# Nanobody swaps against a Hyphomicrobiales transcriptional regulator

The target is a transcriptional regulator from Hyphomicrobiales: MDGAANDPRTLRYVAEITRKLAKMLSRSRYHMLVYLLEMTAVEADSLADEQDPKRAPEPKRPQSSGG

The starting nanobody, numbered sequentially like the target: QVQLQESGGGLVQAGGSLTLSCAVSGLTRSIFATGWFRQAPGKEREFVAAITAAGLLTYYTDSVKGRFTISRDNAKNTVFLQMNSLKPEDTAVYYCAALARVIGVPPLAPENYNYWGQGTQVTVSS

The two are predicted to dock like this:
């Protein structure tokens, strides 16, 4: 099992790299790709926060029905 | 917990401008997007504009494109709505909202937003 994939430091690094990728494409016409990269970066930071009890955010809840 | 506080509303003549501010506090790292919605008397709350966490993408409803600009200052956790060329039909209570969950579609639907401010009144007189 690759424990590095669950390490909050790895998740922070994923968020950082993903934000850089989003910025690289930010002036392109690929707006949905930029959007998904931004969402990924925030999710990675949120997951890292859940691994740090002193900084853990409120857990996110799935939407019960479509919007 | 995320708290949102709007400011900058008021009375303005048609053709005028206002800047709305939304101060965001609490667990702000968990916010995926911040949006502005508005509700006129007797109408449903409608999407106005949204900006993603890094500010790389913005979205606008068609009736405000070219007149309104959403922006953010991440150092101050503040989102702005610059409203130019205001019309009487822009009269509404404007709400700031935060999206705090992953969604695979652009952040236009109010039912997907998790946290809401109390609203600020904008009145545009003719």

All structures and binding effects described here are predicted by computation, and none is measured.

## 1. Ser30 and Pro106

The first mutant has glycine in place of Ser30 and tyrosine in place of Pro106, and predicted binding is reduced. In the parent sequence, Ser30 in CDR1 only grazes the target, while Pro106 in CDR3 rests against target Met32. The mutant has no reliable bound structure. Both swaps could loosen a loop, one by adding glycine and the other by removing proline, so neither can be singled out.

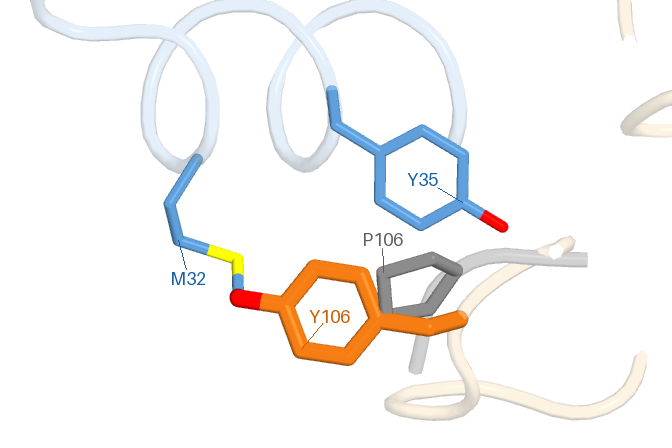
Tyrosine in place of Pro106 near target Met32 and Tyr35, with the old side chain gray, the new one orange and target residues blue. Dashes in these pictures mark polar contacts in a single prediction; the text goes by what most predictions agree on, which may be fewer bonds.

## 2. Ile31

With threonine in place of Ile31, the modelled interaction gets weaker. This CDR1 isoleucine hardly reaches target Val42, and the mutant's placement is uncertain. So slight a contact does not explain the loss, although the hydrophobic side chain may help support its own loop.

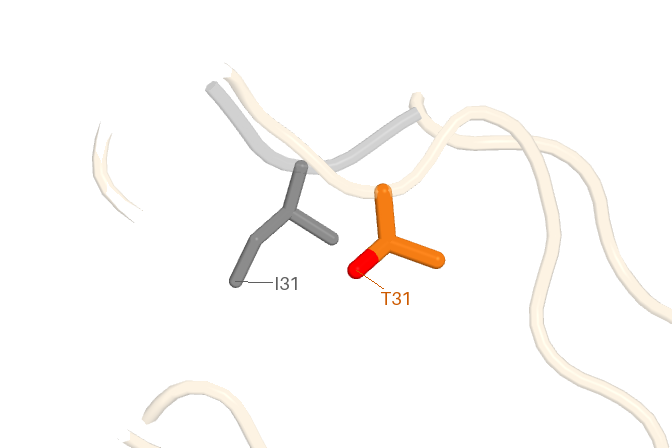
Threonine in place of Ile31, with no target residue close enough to draw.

## 3. Leu56 and Leu57

Asparagine in place of Leu56, together with isoleucine in place of Leu57, is predicted to be very damaging. In the parent's CDR2, Leu56 lies against target Ala22, Lys23, Ser26, Val34 and Glu38, and its backbone hydrogen-bonds to Glu38. Leu57 covers target Val34 and Tyr35. No convincing complex emerges for the mutant. Polar asparagine is a plausible poor fit for the patch leucine fills, but the swaps are tested together.

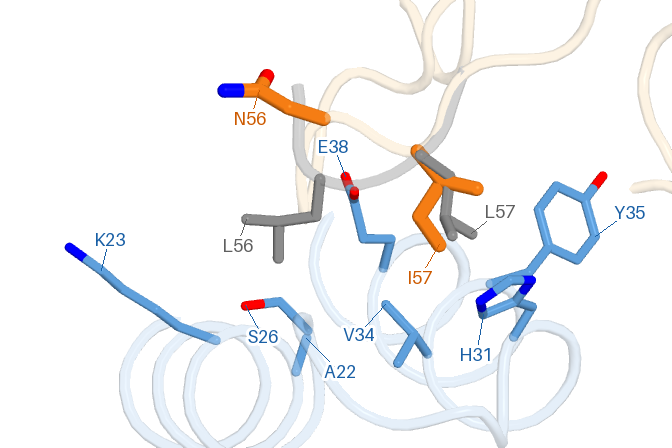
Asparagine in place of Leu56 and isoleucine in place of Leu57, laid onto the parent's pose near target Ala22, Lys23, Ser26, Val34, Tyr35 and Glu38.

## 4. Ser30

Arginine in place of Ser30 leaves predicted binding essentially unchanged. Serine skims target Val42, Ser46 and Lys60, and arginine skims Val42, Ser46 and Glu50 without forming a salt bridge. The backbone hydrogen bond from binder Leu56 to target Glu38 also drops out. The parent sequence stays as it is.

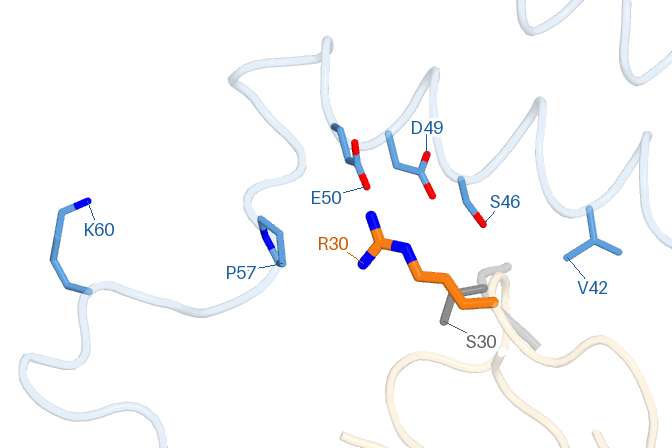
Arginine in place of Ser30, with target Val42, Ser46, Asp49, Glu50 and Lys60.

## 5. Pro107 and Asn112

Predicted affinity decreases with isoleucine in place of Pro107 and serine in place of Asn112, both in CDR3. Pro107 normally sits against target Tyr35, whereas Asn112 has no lasting contact with the target. The mutant cannot be placed with confidence. Proline rings pack well on aromatic rings, making that loss the likelier cause, though the serine may contribute.

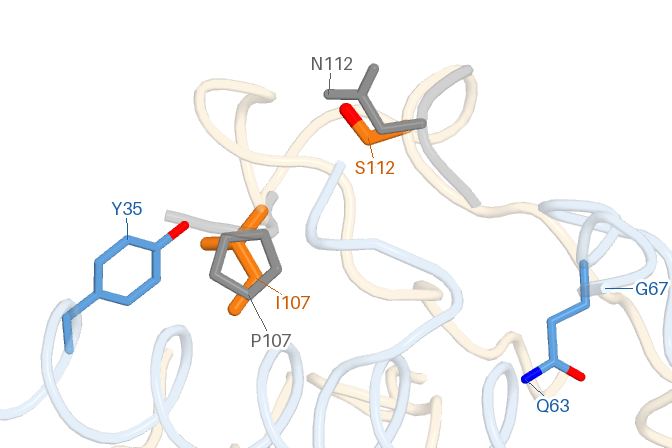
Isoleucine in place of Pro107 and serine in place of Asn112, with target Tyr35, Gln63 and Gly67.

## 6. Phe32

Tyrosine in place of Phe32 improves predicted binding. The CDR1 phenylalanine lies on target Met39, Val42, Glu43 and Lys60. Tyrosine gives up Lys60, keeps the rest and adds a hydrogen bond to Glu43, while binder Val102 shifts its packing from target Glu43 to Met39. A ring tipped with a hydroxyl seems well suited to a hydrophobic patch with an acidic edge. This mutant becomes the parent sequence.

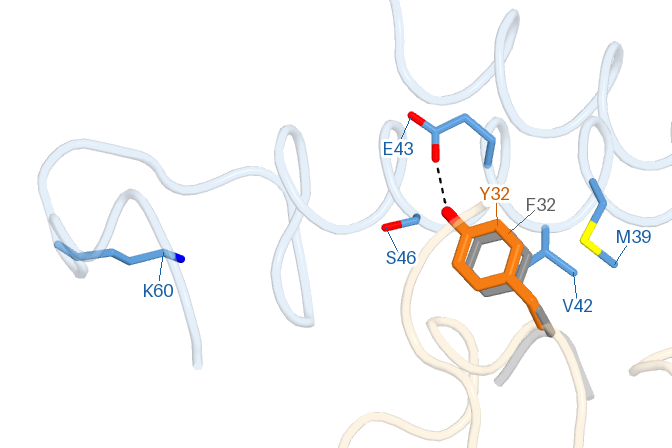
Tyrosine in place of Phe32, with target Met39, Val42, Glu43, Ser46 and Lys60.

## 7. Arg29

The mutant with phenylalanine in place of Arg29 is expected to be a much weaker binder. In the current parent, this CDR1 arginine forms a salt bridge with target Asp49, despite the like charge of target Arg12 nearby. Phenylalanine cannot pair with an acid and may suit these charged surroundings poorly, but there is no dependable bound structure to confirm that.

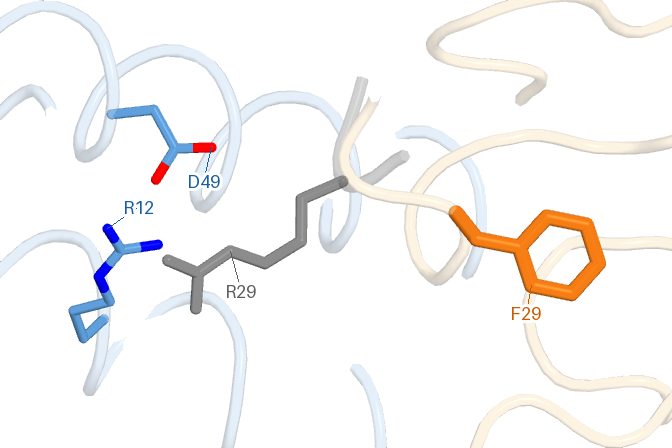
Phenylalanine in place of Arg29, laid onto the parent's pose beside target Arg12 and Asp49.

## 8. Val102

With alanine in place of Val102, predicted affinity increases. The CDR3 valine presses on target Met39, while alanine only brushes Met39 and Glu43. No new contact accounts for the gain. One possibility is that a smaller side chain eases crowding, since binder Tyr32 uses the same target residues. Ala102 joins Tyr32 in the parent sequence.

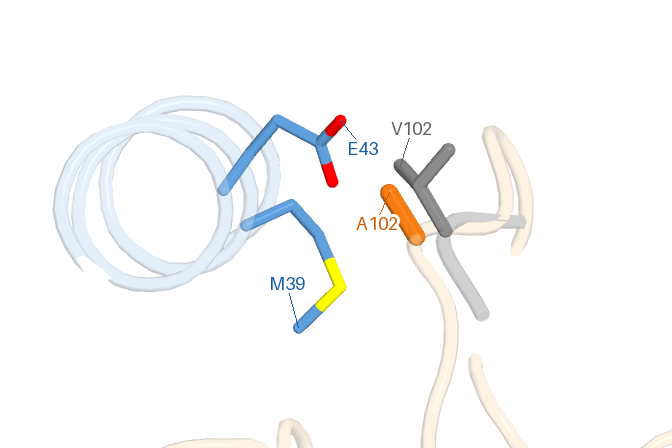
Alanine in place of Val102, next to target Met39 and Glu43.

## 9. Ala102 and Val105

Putting valine in place of Ala102 and glycine in place of Val105 makes the modelled interaction much weaker. The restored valine just reaches target Glu43, and Gly105 keeps the backbone hydrogen bond to target Tyr35. However, binder Pro106 and Pro107 lose their packing on target Met32 and Tyr35. Undoing the previous gain probably explains part of the drop, and a more flexible CDR3 may explain the rest.

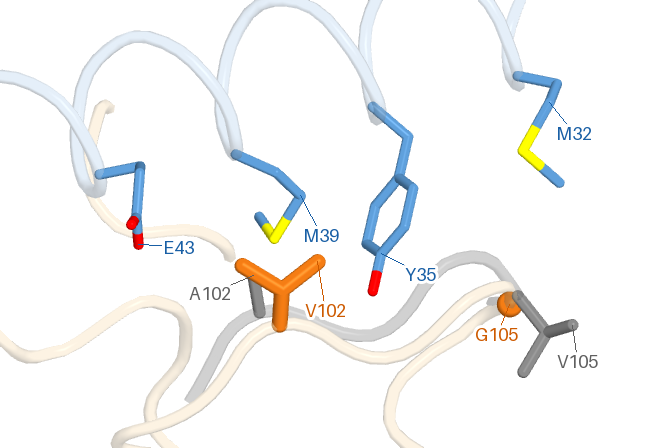
Glycine in place of Val105 and valine in place of Ala102, with target Met32, Tyr35, Met39 and Glu43.

## 10. Tyr32

Tryptophan in place of Tyr32 sharply reduces predicted binding. Tyrosine packs against target Met39, Val42 and Glu43 and hydrogen-bonds to Glu43, whereas the mutant finds no trustworthy binding position. Tryptophan is bulkier and lacks the hydroxyl. Since phenylalanine also lacks it and still gives a bound structure, size or shape is the likelier problem.

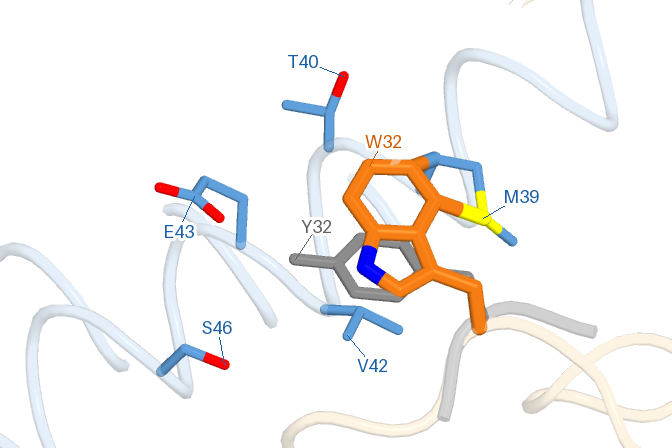
Tryptophan in place of Tyr32, with target Met39, Thr40, Val42, Glu43 and Ser46.

## 11. Gly55

Aspartate in place of Gly55 is predicted to be tolerated, with no clear gain, and is not kept. Either residue at this CDR2 position makes only glancing contact with target Glu38. Elsewhere, binder Leu56 loses its backbone hydrogen bond to Glu38, and binder Arg29 leaves both target Asp49 and Arg12. Losing a repulsion may offset losing a salt bridge, which suggests the bridge alone does not explain mutant 7.

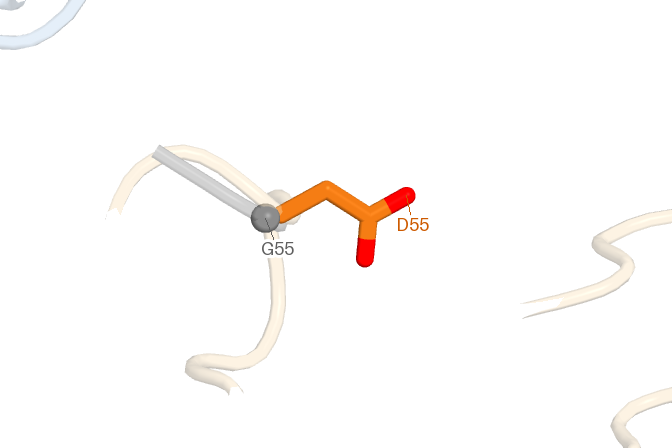
Aspartate in place of Gly55, with no target residue near enough to show.

## 12. Arg29 and Leu57

Predicted affinity decreases steeply with histidine in place of Arg29 and aspartate in place of Leu57. The parent pairs Arg29 with target Asp49 and lays Leu57 across target His31, Val34 and Tyr35. How the mutant would sit is unresolved. Histidine is shorter than arginine and mostly neutral, while aspartate brings a charge to a largely hydrophobic patch, so either swap could be responsible.

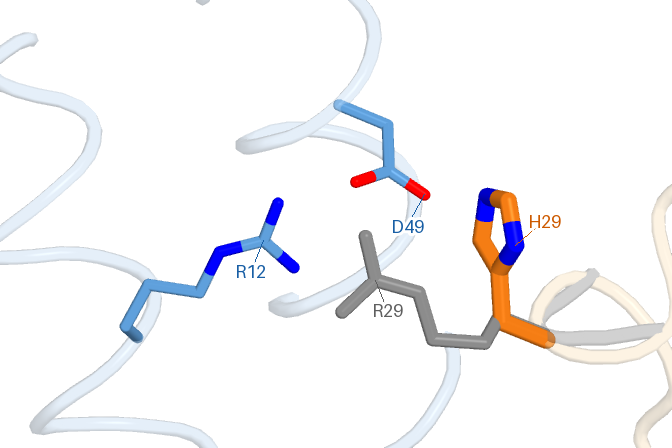
Histidine in place of Arg29, laid onto the parent's pose near target Arg12 and Asp49.

## 13. Ser30 and Thr52

With arginine in place of Ser30 and isoleucine in place of Thr52, the modelled interaction gets stronger. The nanobody shifts on the target. Where serine only grazes target Val42, Arg30 packs on Asp45 and Ser46 and takes over from binder Arg29 both the salt bridge to Asp49 and the closeness to Arg12.

In CDR2, Ile52 keeps threonine's packing on target Tyr35 but gives up its packing and hydrogen bond with Glu38. Binder Ala53 now rests on Glu38, Tyr32 gains a hydrogen bond to target Ser46, and Leu56 leaves target Val34. Arg30 alone is neutral on an earlier parent and Ile52 is not tested alone, so the gain belongs to the pair. Both enter the parent sequence.

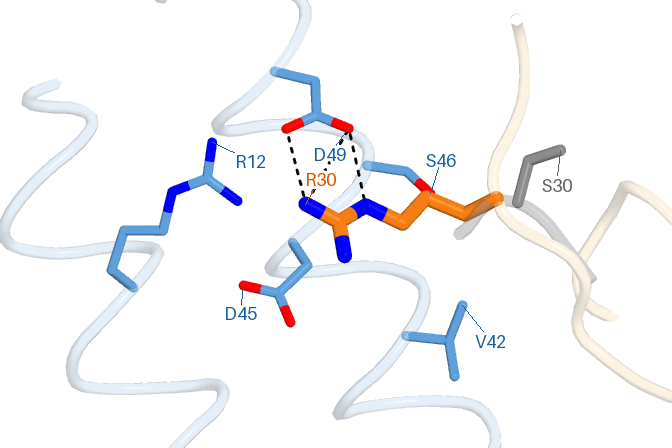
Arginine in place of Ser30, with target Arg12, Val42, Asp45, Ser46 and Asp49.

## 14. Gly55

Asparagine in place of Gly55 is predicted to be highly damaging. Glycine scarcely meets target Glu38, and the mutant yields no credible complex. The contacts do not explain this, especially as similarly sized aspartate is tolerated in mutant 11. The parent has changed since then, and its shifted position may leave less room.

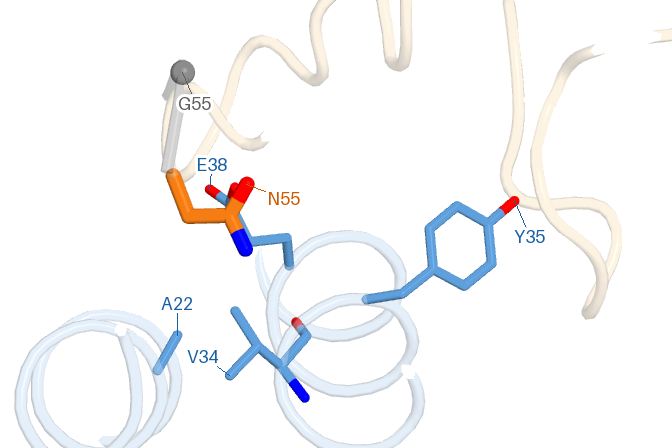
Asparagine in place of Gly55, laid onto the parent's pose near target Ala22, Val34, Tyr35 and Glu38.

## 15. Arg29 and Tyr32

A much weaker binder is expected from asparagine in place of Arg29 plus glutamate in place of Tyr32. Arg29 now only brushes target Glu58, but Tyr32 covers target Met39, Val42 and Glu43 and hydrogen-bonds to Glu43 and Ser46. The mutant's binding position is uncertain. Glutamate removes the ring and would put an acid beside Glu43, making it the main suspect, although the swaps are not separated.

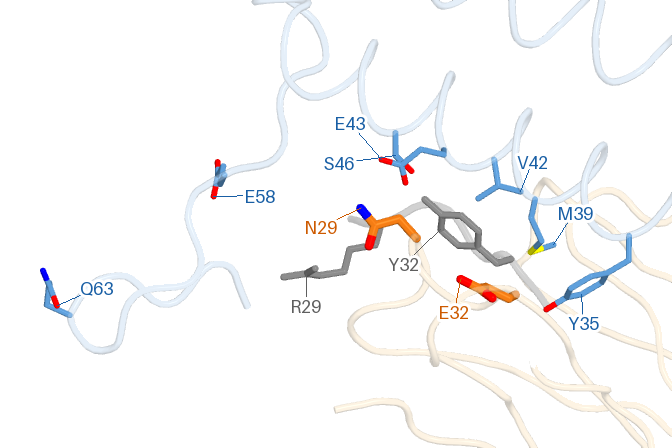
Glutamate in place of Tyr32 and asparagine in place of Arg29, with target Met39, Val42, Glu43, Ser46 and Glu58.

## 16. Leu57

Predicted binding is about the same with isoleucine in place of Leu57, so the parent sequence keeps leucine. Both side chains cover target His31, Val34 and Tyr35, and isoleucine adds a backbone hydrogen bond to Glu38 without evident benefit. This points to Asn56 as the trouble in mutant 3, though that mutant has a different parent.

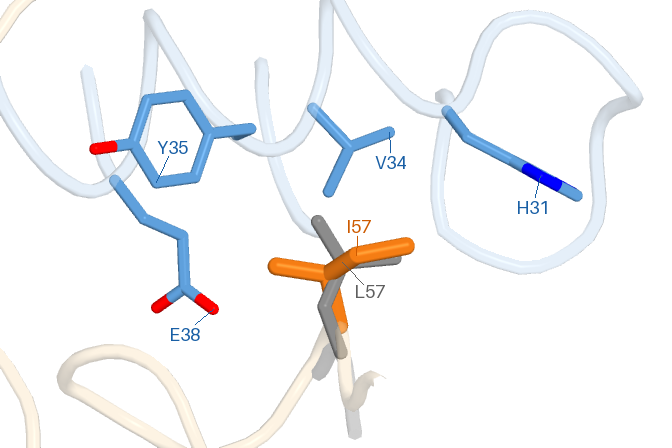
Isoleucine in place of Leu57, with target His31, Val34, Tyr35 and Glu38.

## 17. Gly104

Leucine in place of Gly104 leaves predicted affinity level and is not carried forward. Both residues make only light contact with target Met32, Tyr35 and Leu36. This CDR3 position apparently has room for a side chain, but leucine gains no close packing.

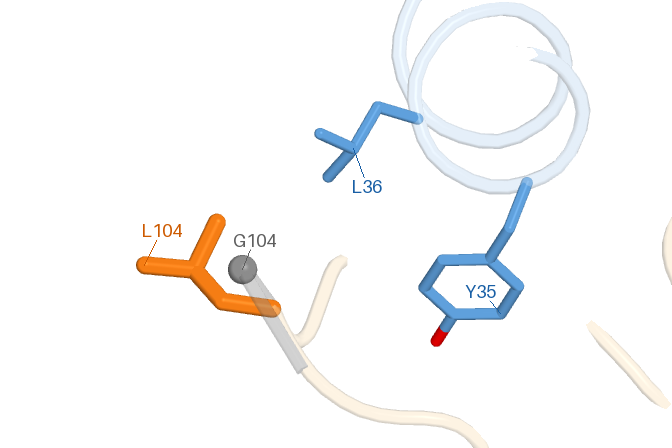
Leucine in place of Gly104, near target Tyr35 and Leu36.

## 18. Val105

Leucine in place of Val105 is predicted to be tolerated without improving on the parent, which keeps valine. Each hydrogen-bonds to target Tyr35 through the backbone, so the exact shape of the aliphatic side chain seems to matter little.

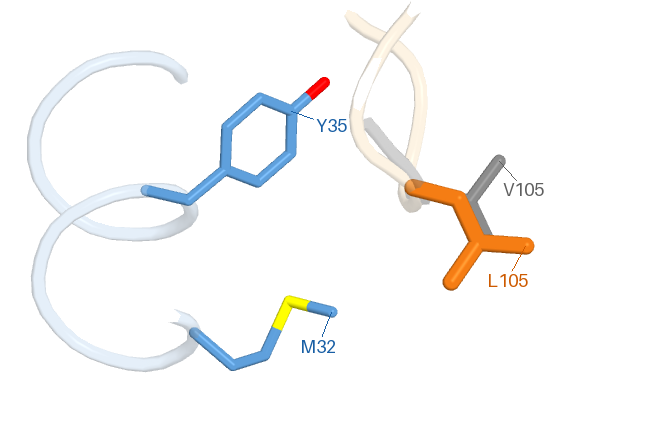
Leucine in place of Val105, beside target Met32 and Tyr35.

## What the predictions favor

The best design carries Arg30, Tyr32, Ile52 and Ala102. It has a confidently modelled interface and is expected to be a much stronger binder than the starting nanobody.

Its sequence is: QVQLQESGGGLVQAGGSLTLSCAVSGLTRRIYATGWFRQAPGKEREFVAAIIAAGLLTYYTDSVKGRFTISRDNAKNTVFLQMNSLKPEDTAVYYCAALARAIGVPPLAPENYNYWGQGTQVTVSS

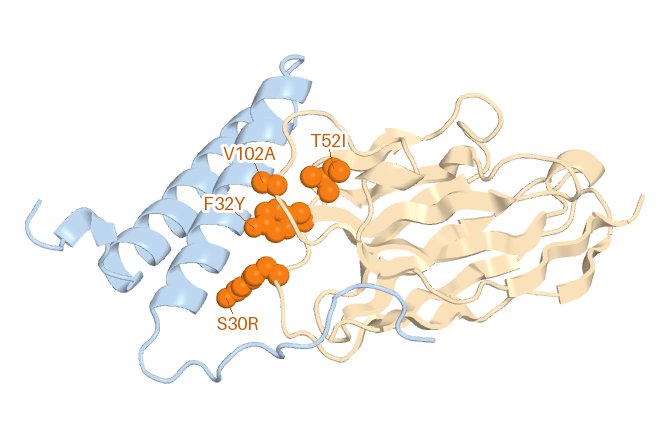
The final complex, with the target pale blue, the nanobody pale orange and the side chains that differ from the start as orange spheres.

The predictions favor a binder that follows the target's helical surface from His31 to Asp49. At binder position 32 they prefer tyrosine, whose ring covers target Met39 and Val42 while it hydrogen-bonds to Glu43 and Ser46. Alanine does better than valine at nearby binder position 102. Binder Arg30 pairs with target Asp49, with a predicted benefit seen only alongside Ile52.

Target Tyr35 is a hub, contacted by the side chains of binder Ile52, Leu57 and Pro107 and the backbone of Ile103 and Val105, while binder Pro106 covers target Met32. Binder Leu56 fills the patch around target Ala22, Lys23 and Ser26, and the backbone of Ala54 and Leu56 hydrogen-bonds to target Glu38. Aliphatic side chains appear to suit binder positions 52, 56 and 57.

The single swaps to avoid in the binder are tryptophan at 32, phenylalanine at 29, threonine at 31 and asparagine at 55. Paired swaps also argue, less directly, against an acid at 32 or 57, asparagine at 56, glycine at 105 and replacing either CDR3 proline. Extra bulk at 104 or 105 brings no predicted gain.